Client: The target is a Clostridium nucleotidyltransferase/DNA polymerase involved in DNA repair, possibly just one domain: MLSIREVINMNIDFKICDILEKKVMTTTGEEQEIWIKKFDIFTNRNLFKQFNLKDKLEEVENIKKEVLKIVQ

The starting antibody Fv is: VH: QVQLQESGPGLVKPSETLSLTCTVSGYSEGSPYFLNWIRQPFGKGLEWMGYIGSRGYTRFNPSLKNRVTISRDTSKNQFSLKLSSVTAADTAVYYCARSDLFSGKDYWGQGTTVTVSS VL: DIQMTQSPSSLSASVGDRVTITCRASQDLDGTVNWYQQKPGKAPKLLIYYADILESGVPSRFSGSGSGTDYTFTISSLQPEDIATYFCQQNFLRSTTFGGGTKLEIK

A model of the two together, with the target as the first chain:
Amino acid sequence: MLSIREVINMNIDFKICDILEKKVMTTTGEEQEIWIKKFDIFTNRNLFKQFNLKDKLEEVENIKKEVLKIVQ
Amino acid sequence: QVQLQESGPGLVKPSETLSLTCTVSGYSEGSPYFLNWIRQPFGKGLEWMGYIGSRGYTRFNPSLKNRVTISRDTSKNQFSLKLSSVTAADTAVYYCARSDLFSGKDYWGQGTTVTVSS
Amino acid sequence: DIQMTQSPSSLSASVGDRVTITCRASQDLDGTVNWYQQKPGKAPKLLIYYADILESGVPSRFSGSGSGTDYTFTISSLQPEDIATYFCQQNFLRSTTFGGGTKLEIK
Repeated sequence: MLSIREVINMNIDFKICDILEKKVMTTTGEEQEIWIKKFDIFTNRNLFKQFNLKDKLEEVENIKKEVLKIVQ
Repeated sequence: QVQLQESGPGLVKPSETLSLTCTVSGYSEGSPYFLNWIRQPFGKGLEWMGYIGSRGYTRFNPSLKNRVTISRDTSKNQFSLKLSSVTAADTAVYYCARSDLFSGKDYWGQGTTVTVSS
Repeated sequence: DIQMTQSPSSLSASVGDRVTITCRASQDLDGTVNWYQQKPGKAPKLLIYYADILESGVPSRFSGSGSGTDYTFTISSLQPEDIATYFCQQNFLRSTTFGGGTKLEIK
């Protein structure tokens, strides 16, 4: 059974994924390539947790922070 | 459990557009996902053709030289493949597949054979 | 574009043998390699994802390992029902490529 905090975190991550996908869809050229990379990194976060890849997990958190600024 | 089923014409004439639909049914948790088309010529390997994301982002195999279009109709739980200007080399079994982005789970249809012949 | 070189293309082994199949990528994949089993007339079945994690219900004789550009799929003790074609798939940064496949037969 997931805790309330775990459910809240899942919903935030789903929203981040949605925004990243839309950024990829609405940009072009070099900017789009940057957003594609961020989208791909964020969607692999469970793999990074599985293998305890700390540098990649930090990158996931930085992407999350960046995207949350966009919606603020 | 998520289930996928391909449908469409089994015979397509050369130079025409191959068009297939995949119907996705069963329980879905709202997790982000990709919906893929993969093909396999008889006796040969698998070729990924492209995907469409849960919000509409598409990505295609560059070897198909922009002949591929993938679209979705979320109201019908369907997504579609169009492959333009087909030749005999496009004869294959075509699979649709769903890849859940966070769980790592994937689901495949049974495949449908498309023959390109006059 | 990421190239996947799978070897061998075919393999014949006896029941009980240890079987090893390899895939080499043209660039570092960070462990985003899947392994599929395909029996004739059937869709591919996922056996292993993220290089070394068994899918639910997959027998423990199947395993995967590797990192970087080199990935290995192993059947520790070959069984008659393991006759199939096996494919690796890279899914690094959602760029998808399949290896050429390995047809596995029993001697």

Where do they meet?

Consultant: On a mostly helical face of the target. Numbering each chain sequentially, the heavy-chain loops cover target F14, C17, V24, M25, F39 and F42, along with acidic D18, E21 and D40. The light chain reaches target D40, L47 and Q50. All structures and binding changes here are computational predictions, not observations.

Client: What does heavy-chain G56P with light-chain G31L do?

Consultant: Predicted binding is weaker. Heavy-chain G56 makes a backbone hydrogen bond to target E21, while light-chain G31 only grazes target L47. Proline lacks an amide hydrogen and restricts the backbone, which may disrupt that bond, but the design has no reliable pose to confirm it.

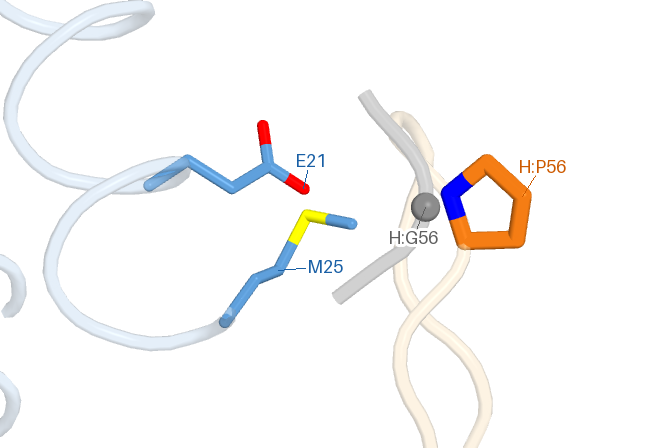
Heavy-chain G56P near target E21 and M25, with the old side chain gray, the new one orange and target residues blue. In every panel, a dashed line is a polar contact in that particular model; the description keeps to bonds found in a majority of the models.

Client: And heavy-chain R55Q with light-chain Y50L?

Consultant: This pair is expected to help, and it becomes the parent sequence. Glutamine trades arginine's salt bridge with target D18 for a hydrogen bond, keeps the backbone bond to E21 and adds packing against K22. A neutral side chain may suit this mix of charges. Light-chain position 50 shifts from target L47 to Q50, so the credit cannot be assigned.

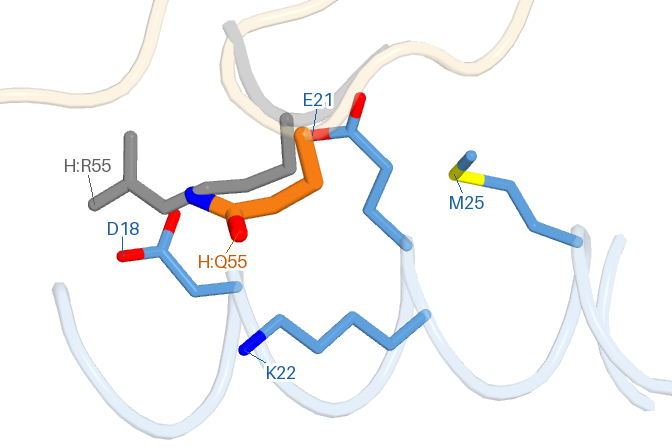
Heavy-chain R55Q beside target D18, E21, K22 and M25.

Client: What about heavy-chain S54D/L101T?

Consultant: It is expected to hurt. Heavy-chain S54 has a backbone bond to target E21; aspartate loses it and sits near target D18, where like charges probably repel. Threonine rests on target T43, which leucine only brushes, but heavy-chain F102 loses contact with target D13.

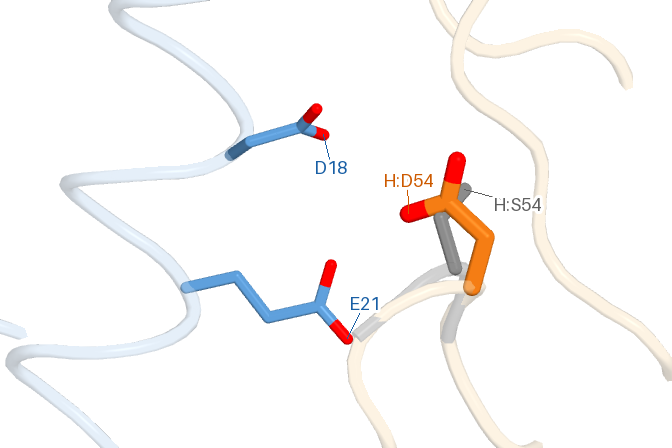
Heavy-chain S54D near target D18 and E21.

Client: How does heavy-chain S31G/Q55N fare?

Consultant: Predicted binding is much weaker, and no dependable pose emerges. Glycine removes the side chain lying against target F14. Asparagine is one carbon shorter than glutamine and may struggle to reach target D18 and K22.

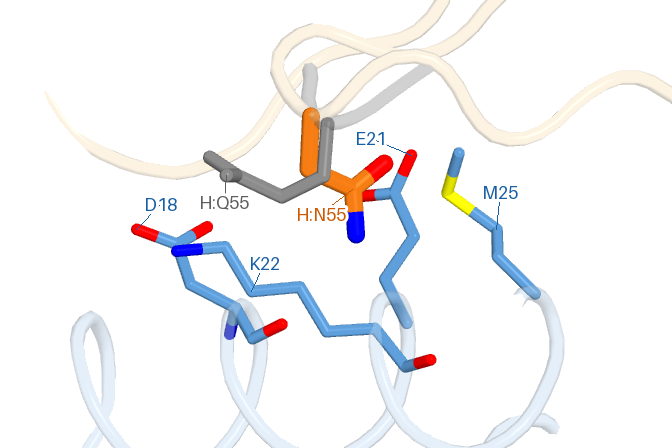
Heavy-chain Q55N laid onto the parent's pose, with target D18, E21, K22 and M25.

Client: What happens with light-chain G31Y/L50Y?

Consultant: Predicted binding is stronger, so both mutations enter the parent sequence. Light-chain Y31 packs against target F51, which glycine hardly reaches, and the restored Y50 moves from target Q50 back to L47. Broad rings plausibly cover this hydrophobic patch better, although light-chain D52 loses a hydrogen bond to target Q50.

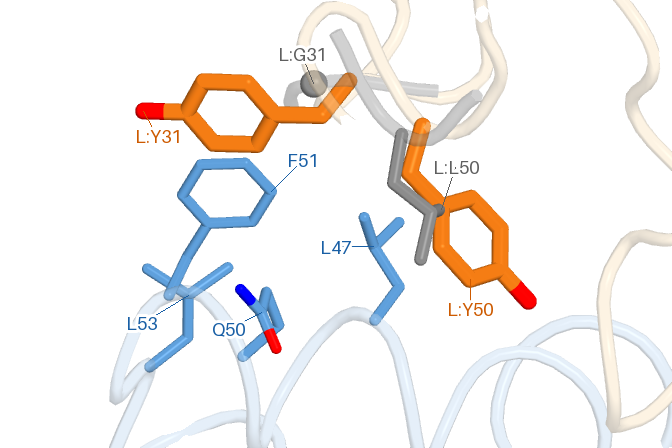
Light-chain G31Y/L50Y with target L47, Q50, F51 and L53.

Client: Suppose heavy-chain Q55N comes with light-chain Y31L?

Consultant: That is expected to hurt badly, and the pose is uncertain. The design shortens the side chain bonded to target D18 and removes the ring on target F51. Both designs with heavy-chain N55 lack a clear pose, but so do both with light-chain L31, leaving either suspect.

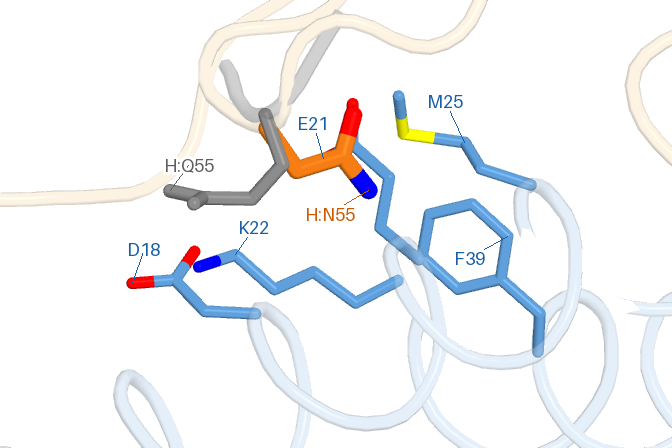
Heavy-chain Q55N overlaid on the parent's pose, near target D18, E21, K22 and M25.

Client: And light-chain D30N/L93F?

Consultant: The prediction is weaker binding, despite new contacts. Phenylalanine extends leucine's packing on target D40 to I36 and F39, and light-chain R94 gains a salt bridge with target E33. However, asparagine removes a negative charge near target K56, and heavy-chain S31 leaves target F14. Those losses may outweigh the gains.

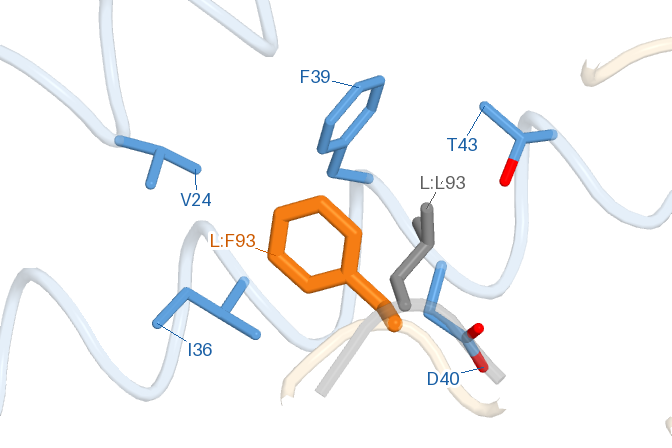
Light-chain L93F with target I36, F39 and D40.

Client: What of heavy-chain S54H with light-chain Y50L?

Consultant: Together they are expected to hurt. Histidine keeps the backbone bond to target E21, adds a hydrogen bond to D18 and packs on F14, while heavy-chain S31 loses its own contact there. Leucine still meets target L47. The contacts offer no clear explanation.

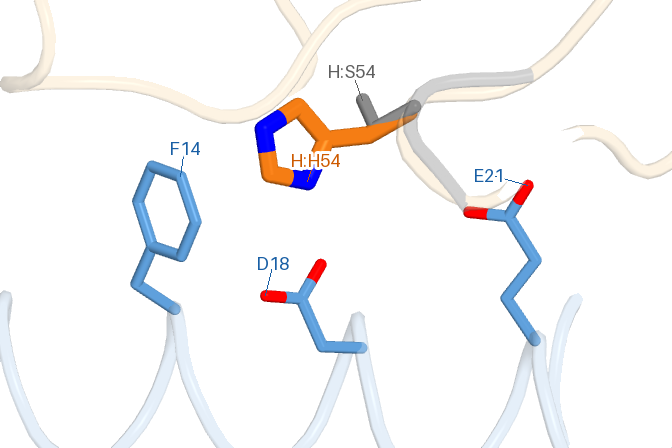
Heavy-chain S54H beside target F14, D18 and E21.

Client: How about heavy-chain Y57R with light-chain Y50W?

Consultant: Binding is predicted to be weaker. Arginine forms salt bridges with target D18 and E21, but abandons tyrosine's packing on V24, M25 and F39 and approaches positively charged K22. Heavy-chain S54, Q55 and position 57 itself each lose a hydrogen bond. Tryptophan spreads from target L47 to N46 and Q50, apparently without making up for this.

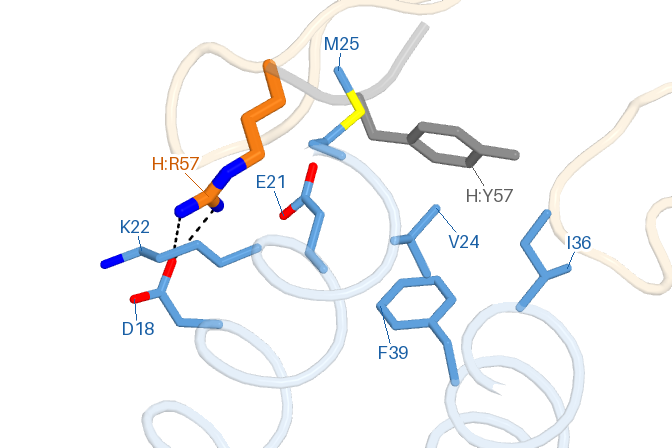
Heavy-chain Y57R among target D18, E21, K22, V24, M25 and F39.

Client: What does light-chain Y31S/Y50E give?

Consultant: Weaker predicted binding. Serine still meets target F51, but glutamate only skims target L47, Q50 and F51, whereas tyrosine packs against L47. Replacing two rings with a small polar group and a charge probably leaves this greasy surface poorly covered.

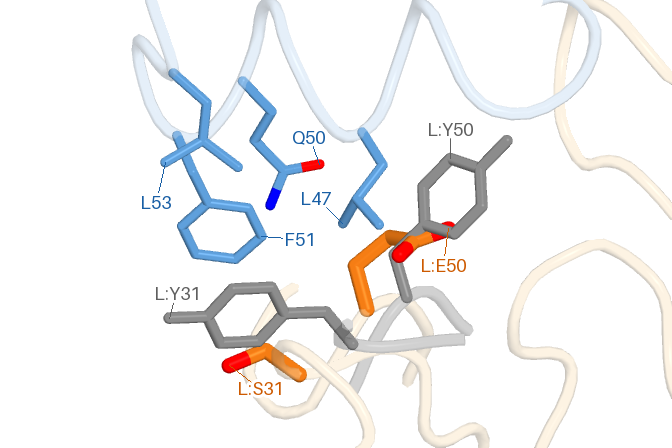
Light-chain Y31S/Y50E near target L47, Q50, F51 and L53.

Client: And heavy-chain P32L/S54D?

Consultant: This design is expected to hurt severely and has no trustworthy pose. The parent's proline sits against target F14 and C17 and may also hold its loop in shape. Aspartate again puts a negative charge by the target's acidic D18 and E21.

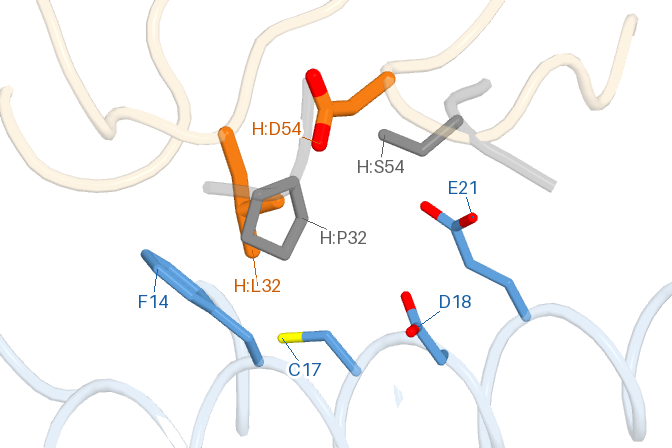
Heavy-chain P32L/S54D with target F14, C17, D18 and E21.

Client: What about heavy-chain P32F with light-chain Y31V?

Consultant: Predicted binding comes out weaker. Phenylalanine keeps proline's contacts with target F14 and C17 and adds F39, and heavy-chain S54 gains a hydrogen bond to target D18. But heavy-chain S31 leaves target F14, and valine makes only glancing contact with target F51. Losing either proline's rigidity or tyrosine's reach could account for it.

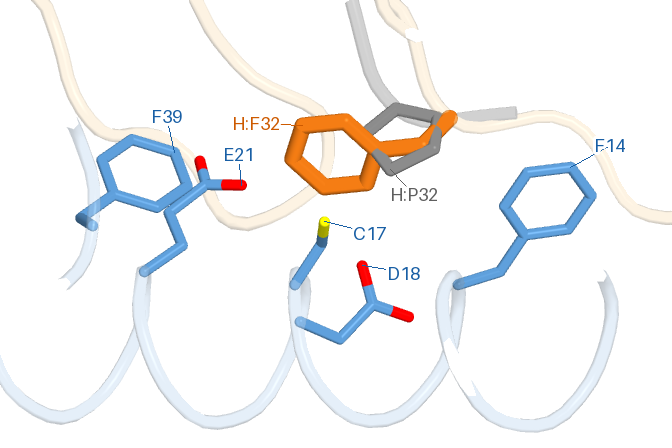
Heavy-chain P32F against target F14, C17 and F39.

Client: And heavy-chain S31L with light-chain Y50L?

Consultant: Far weaker binding is predicted, with no settled pose. The mutations enlarge the serine on target F14 and shrink the tyrosine on target L47. Light-chain L50 allows a pose in other designs, so suspicion falls more on heavy-chain position 31. With glycine there also accompanying a large drop, serine may suit both the space and the loop's shape.

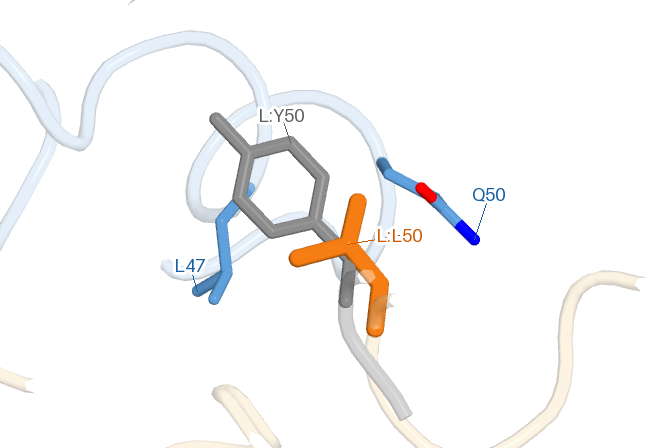
Light-chain Y50L near target L47 and Q50.

Client: How does heavy-chain G53R/G56W do?

Consultant: It is expected to hurt a great deal. Heavy-chain G53 lies just within reach of target E21, and G56 bonds to it through the backbone. Two bulky side chains may crowd or reshape this loop, though no convincing pose is available to check.

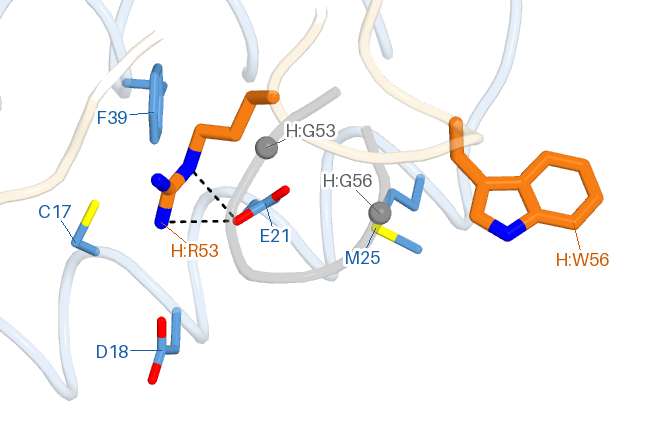
Heavy-chain G53R/G56W near target C17, D18, E21 and M25.

Client: What about heavy-chain Y57F with light-chain D52S?

Consultant: Predicted binding is stronger, making this the parent sequence. Phenylalanine keeps the backbone bond to target E21 and the packing on E21, V24 and M25, while losing F39. Serine gives up aspartate's contact with target F51. Removing a hydroxyl and a charge beside hydrophobic surfaces may lower the cost of shedding water, but neither mutation is isolated.

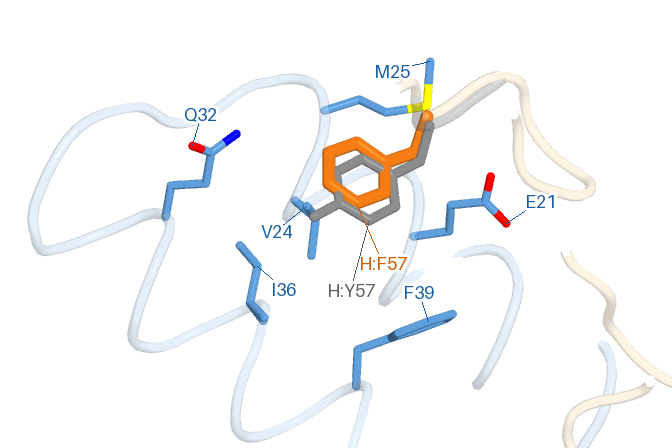
Heavy-chain Y57F with target E21, V24, M25 and F39.

Client: And heavy-chain Q55L/F102L?

Consultant: Here predicted binding is much weaker. Leucine at 55 cannot make glutamine's hydrogen bond to target D18 and also loses K22. Leucine at 102 keeps the same target partners, including F14, C17 and F42, but may fill the space less fully. Light-chain R94 loses a hydrogen bond to target N44, and new contacts from heavy-chain S54 and L101 evidently fail to compensate.

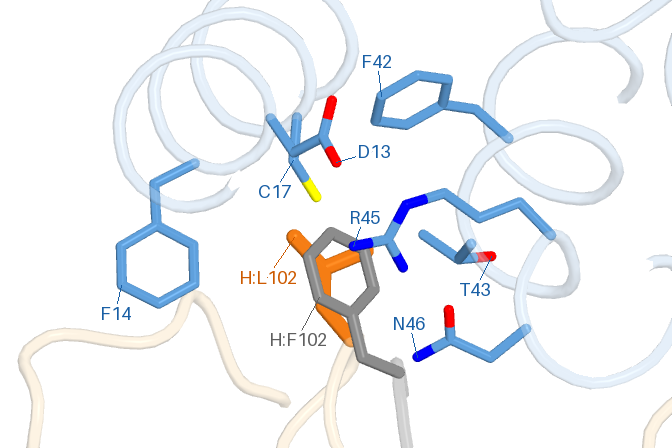
Heavy-chain F102L among target D13, F14, C17, F42, T43, R45 and N46.

Client: What does heavy-chain E29R/G53A do?

Consultant: The pair is expected to hurt. Arginine only brushes target F14, where glutamate has no lasting contact, and alanine, like glycine, grazes target E21. Light-chain Y31 gains packing on target F51, but heavy-chain S54 loses its bond to target E21, and heavy-chain L101 and F102 leave target F39 and T43, respectively. Even an added methyl may disturb the loop.

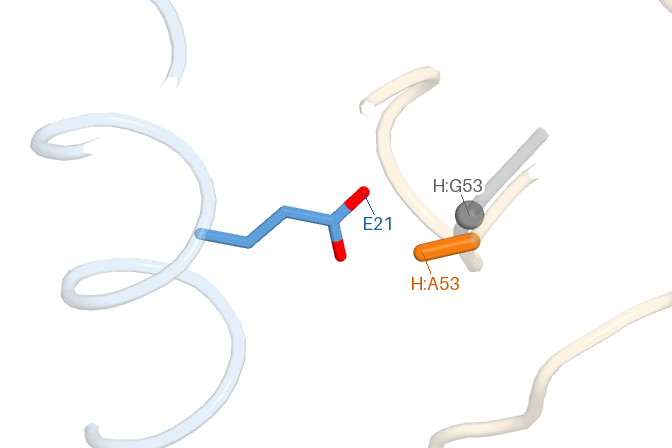
Heavy-chain G53A beside target E21.

Client: And heavy-chain G30A/F57L?

Consultant: Predicted binding is about the same, so the parent sequence stays. Alanine packs on target F14, which glycine scarcely reaches. Leucine preserves phenylalanine's backbone bond to target E21 and its packing on E21, V24 and M25. A ring may be unnecessary here, unless the two mutations offset each other.

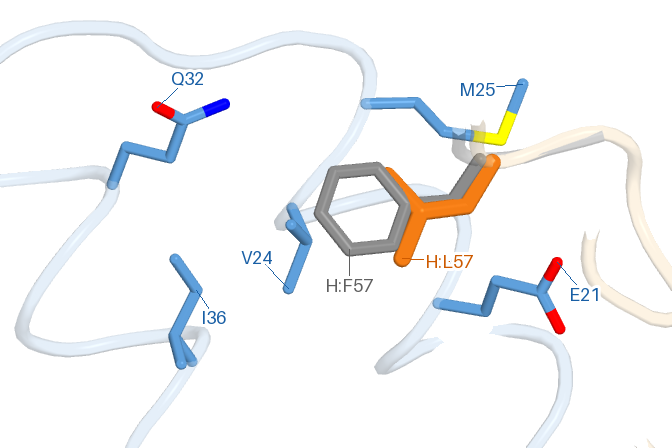
Heavy-chain F57L with target E21, V24 and M25.

Client: Which design is best overall?

Consultant: The one with heavy-chain R55Q/Y57F and light-chain G31Y/D52S. Its predicted binding is much stronger than at the start, with moderate confidence in the interface: VH: QVQLQESGPGLVKPSETLSLTCTVSGYSEGSPYFLNWIRQPFGKGLEWMGYIGSQGFTRFNPSLKNRVTISRDTSKNQFSLKLSSVTAADTAVYYCARSDLFSGKDYWGQGTTVTVSS VL: DIQMTQSPSSLSASVGDRVTITCRASQDLDYTVNWYQQKPGKAPKLLIYYASILESGVPSRFSGSGSGTDYTFTISSLQPEDIATYFCQQNFLRSTTFGGGTKLEIK

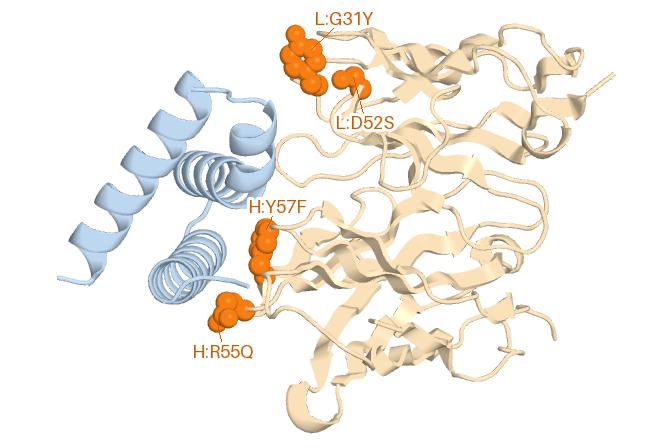
The final complex, with the target pale blue, the binder pale orange and side chains that differ from the start as orange spheres.

Client: What does this target want from a binder?

Consultant: Mutations come in pairs, so individual preferences are inferences. The predictions favor a heavy-chain loop that grips target E21 through the backbone at positions 54 to 57, with glycines at 53 and 56, serine at 54, glutamine at 55 to bond with target D18, and a hydrophobic side chain at 57 against target V24 and M25. They also favor keeping heavy-chain S31, P32 and F102 around target F14 and C17, while heavy-chain F34 and L101 cover target F39.

On the light chain, they favor tyrosine at 50 on target L47 and at 31 near F51, although that contact is not steady in the best design. Light-chain D30 and R94 supply salt bridges to target K56 and D40.

The predictions argue against acid at heavy-chain 54 or light-chain 50, bulk in place of those glycines, asparagine or leucine at heavy-chain 55, and trading hydrophobic packing for salt bridges at heavy-chain 57.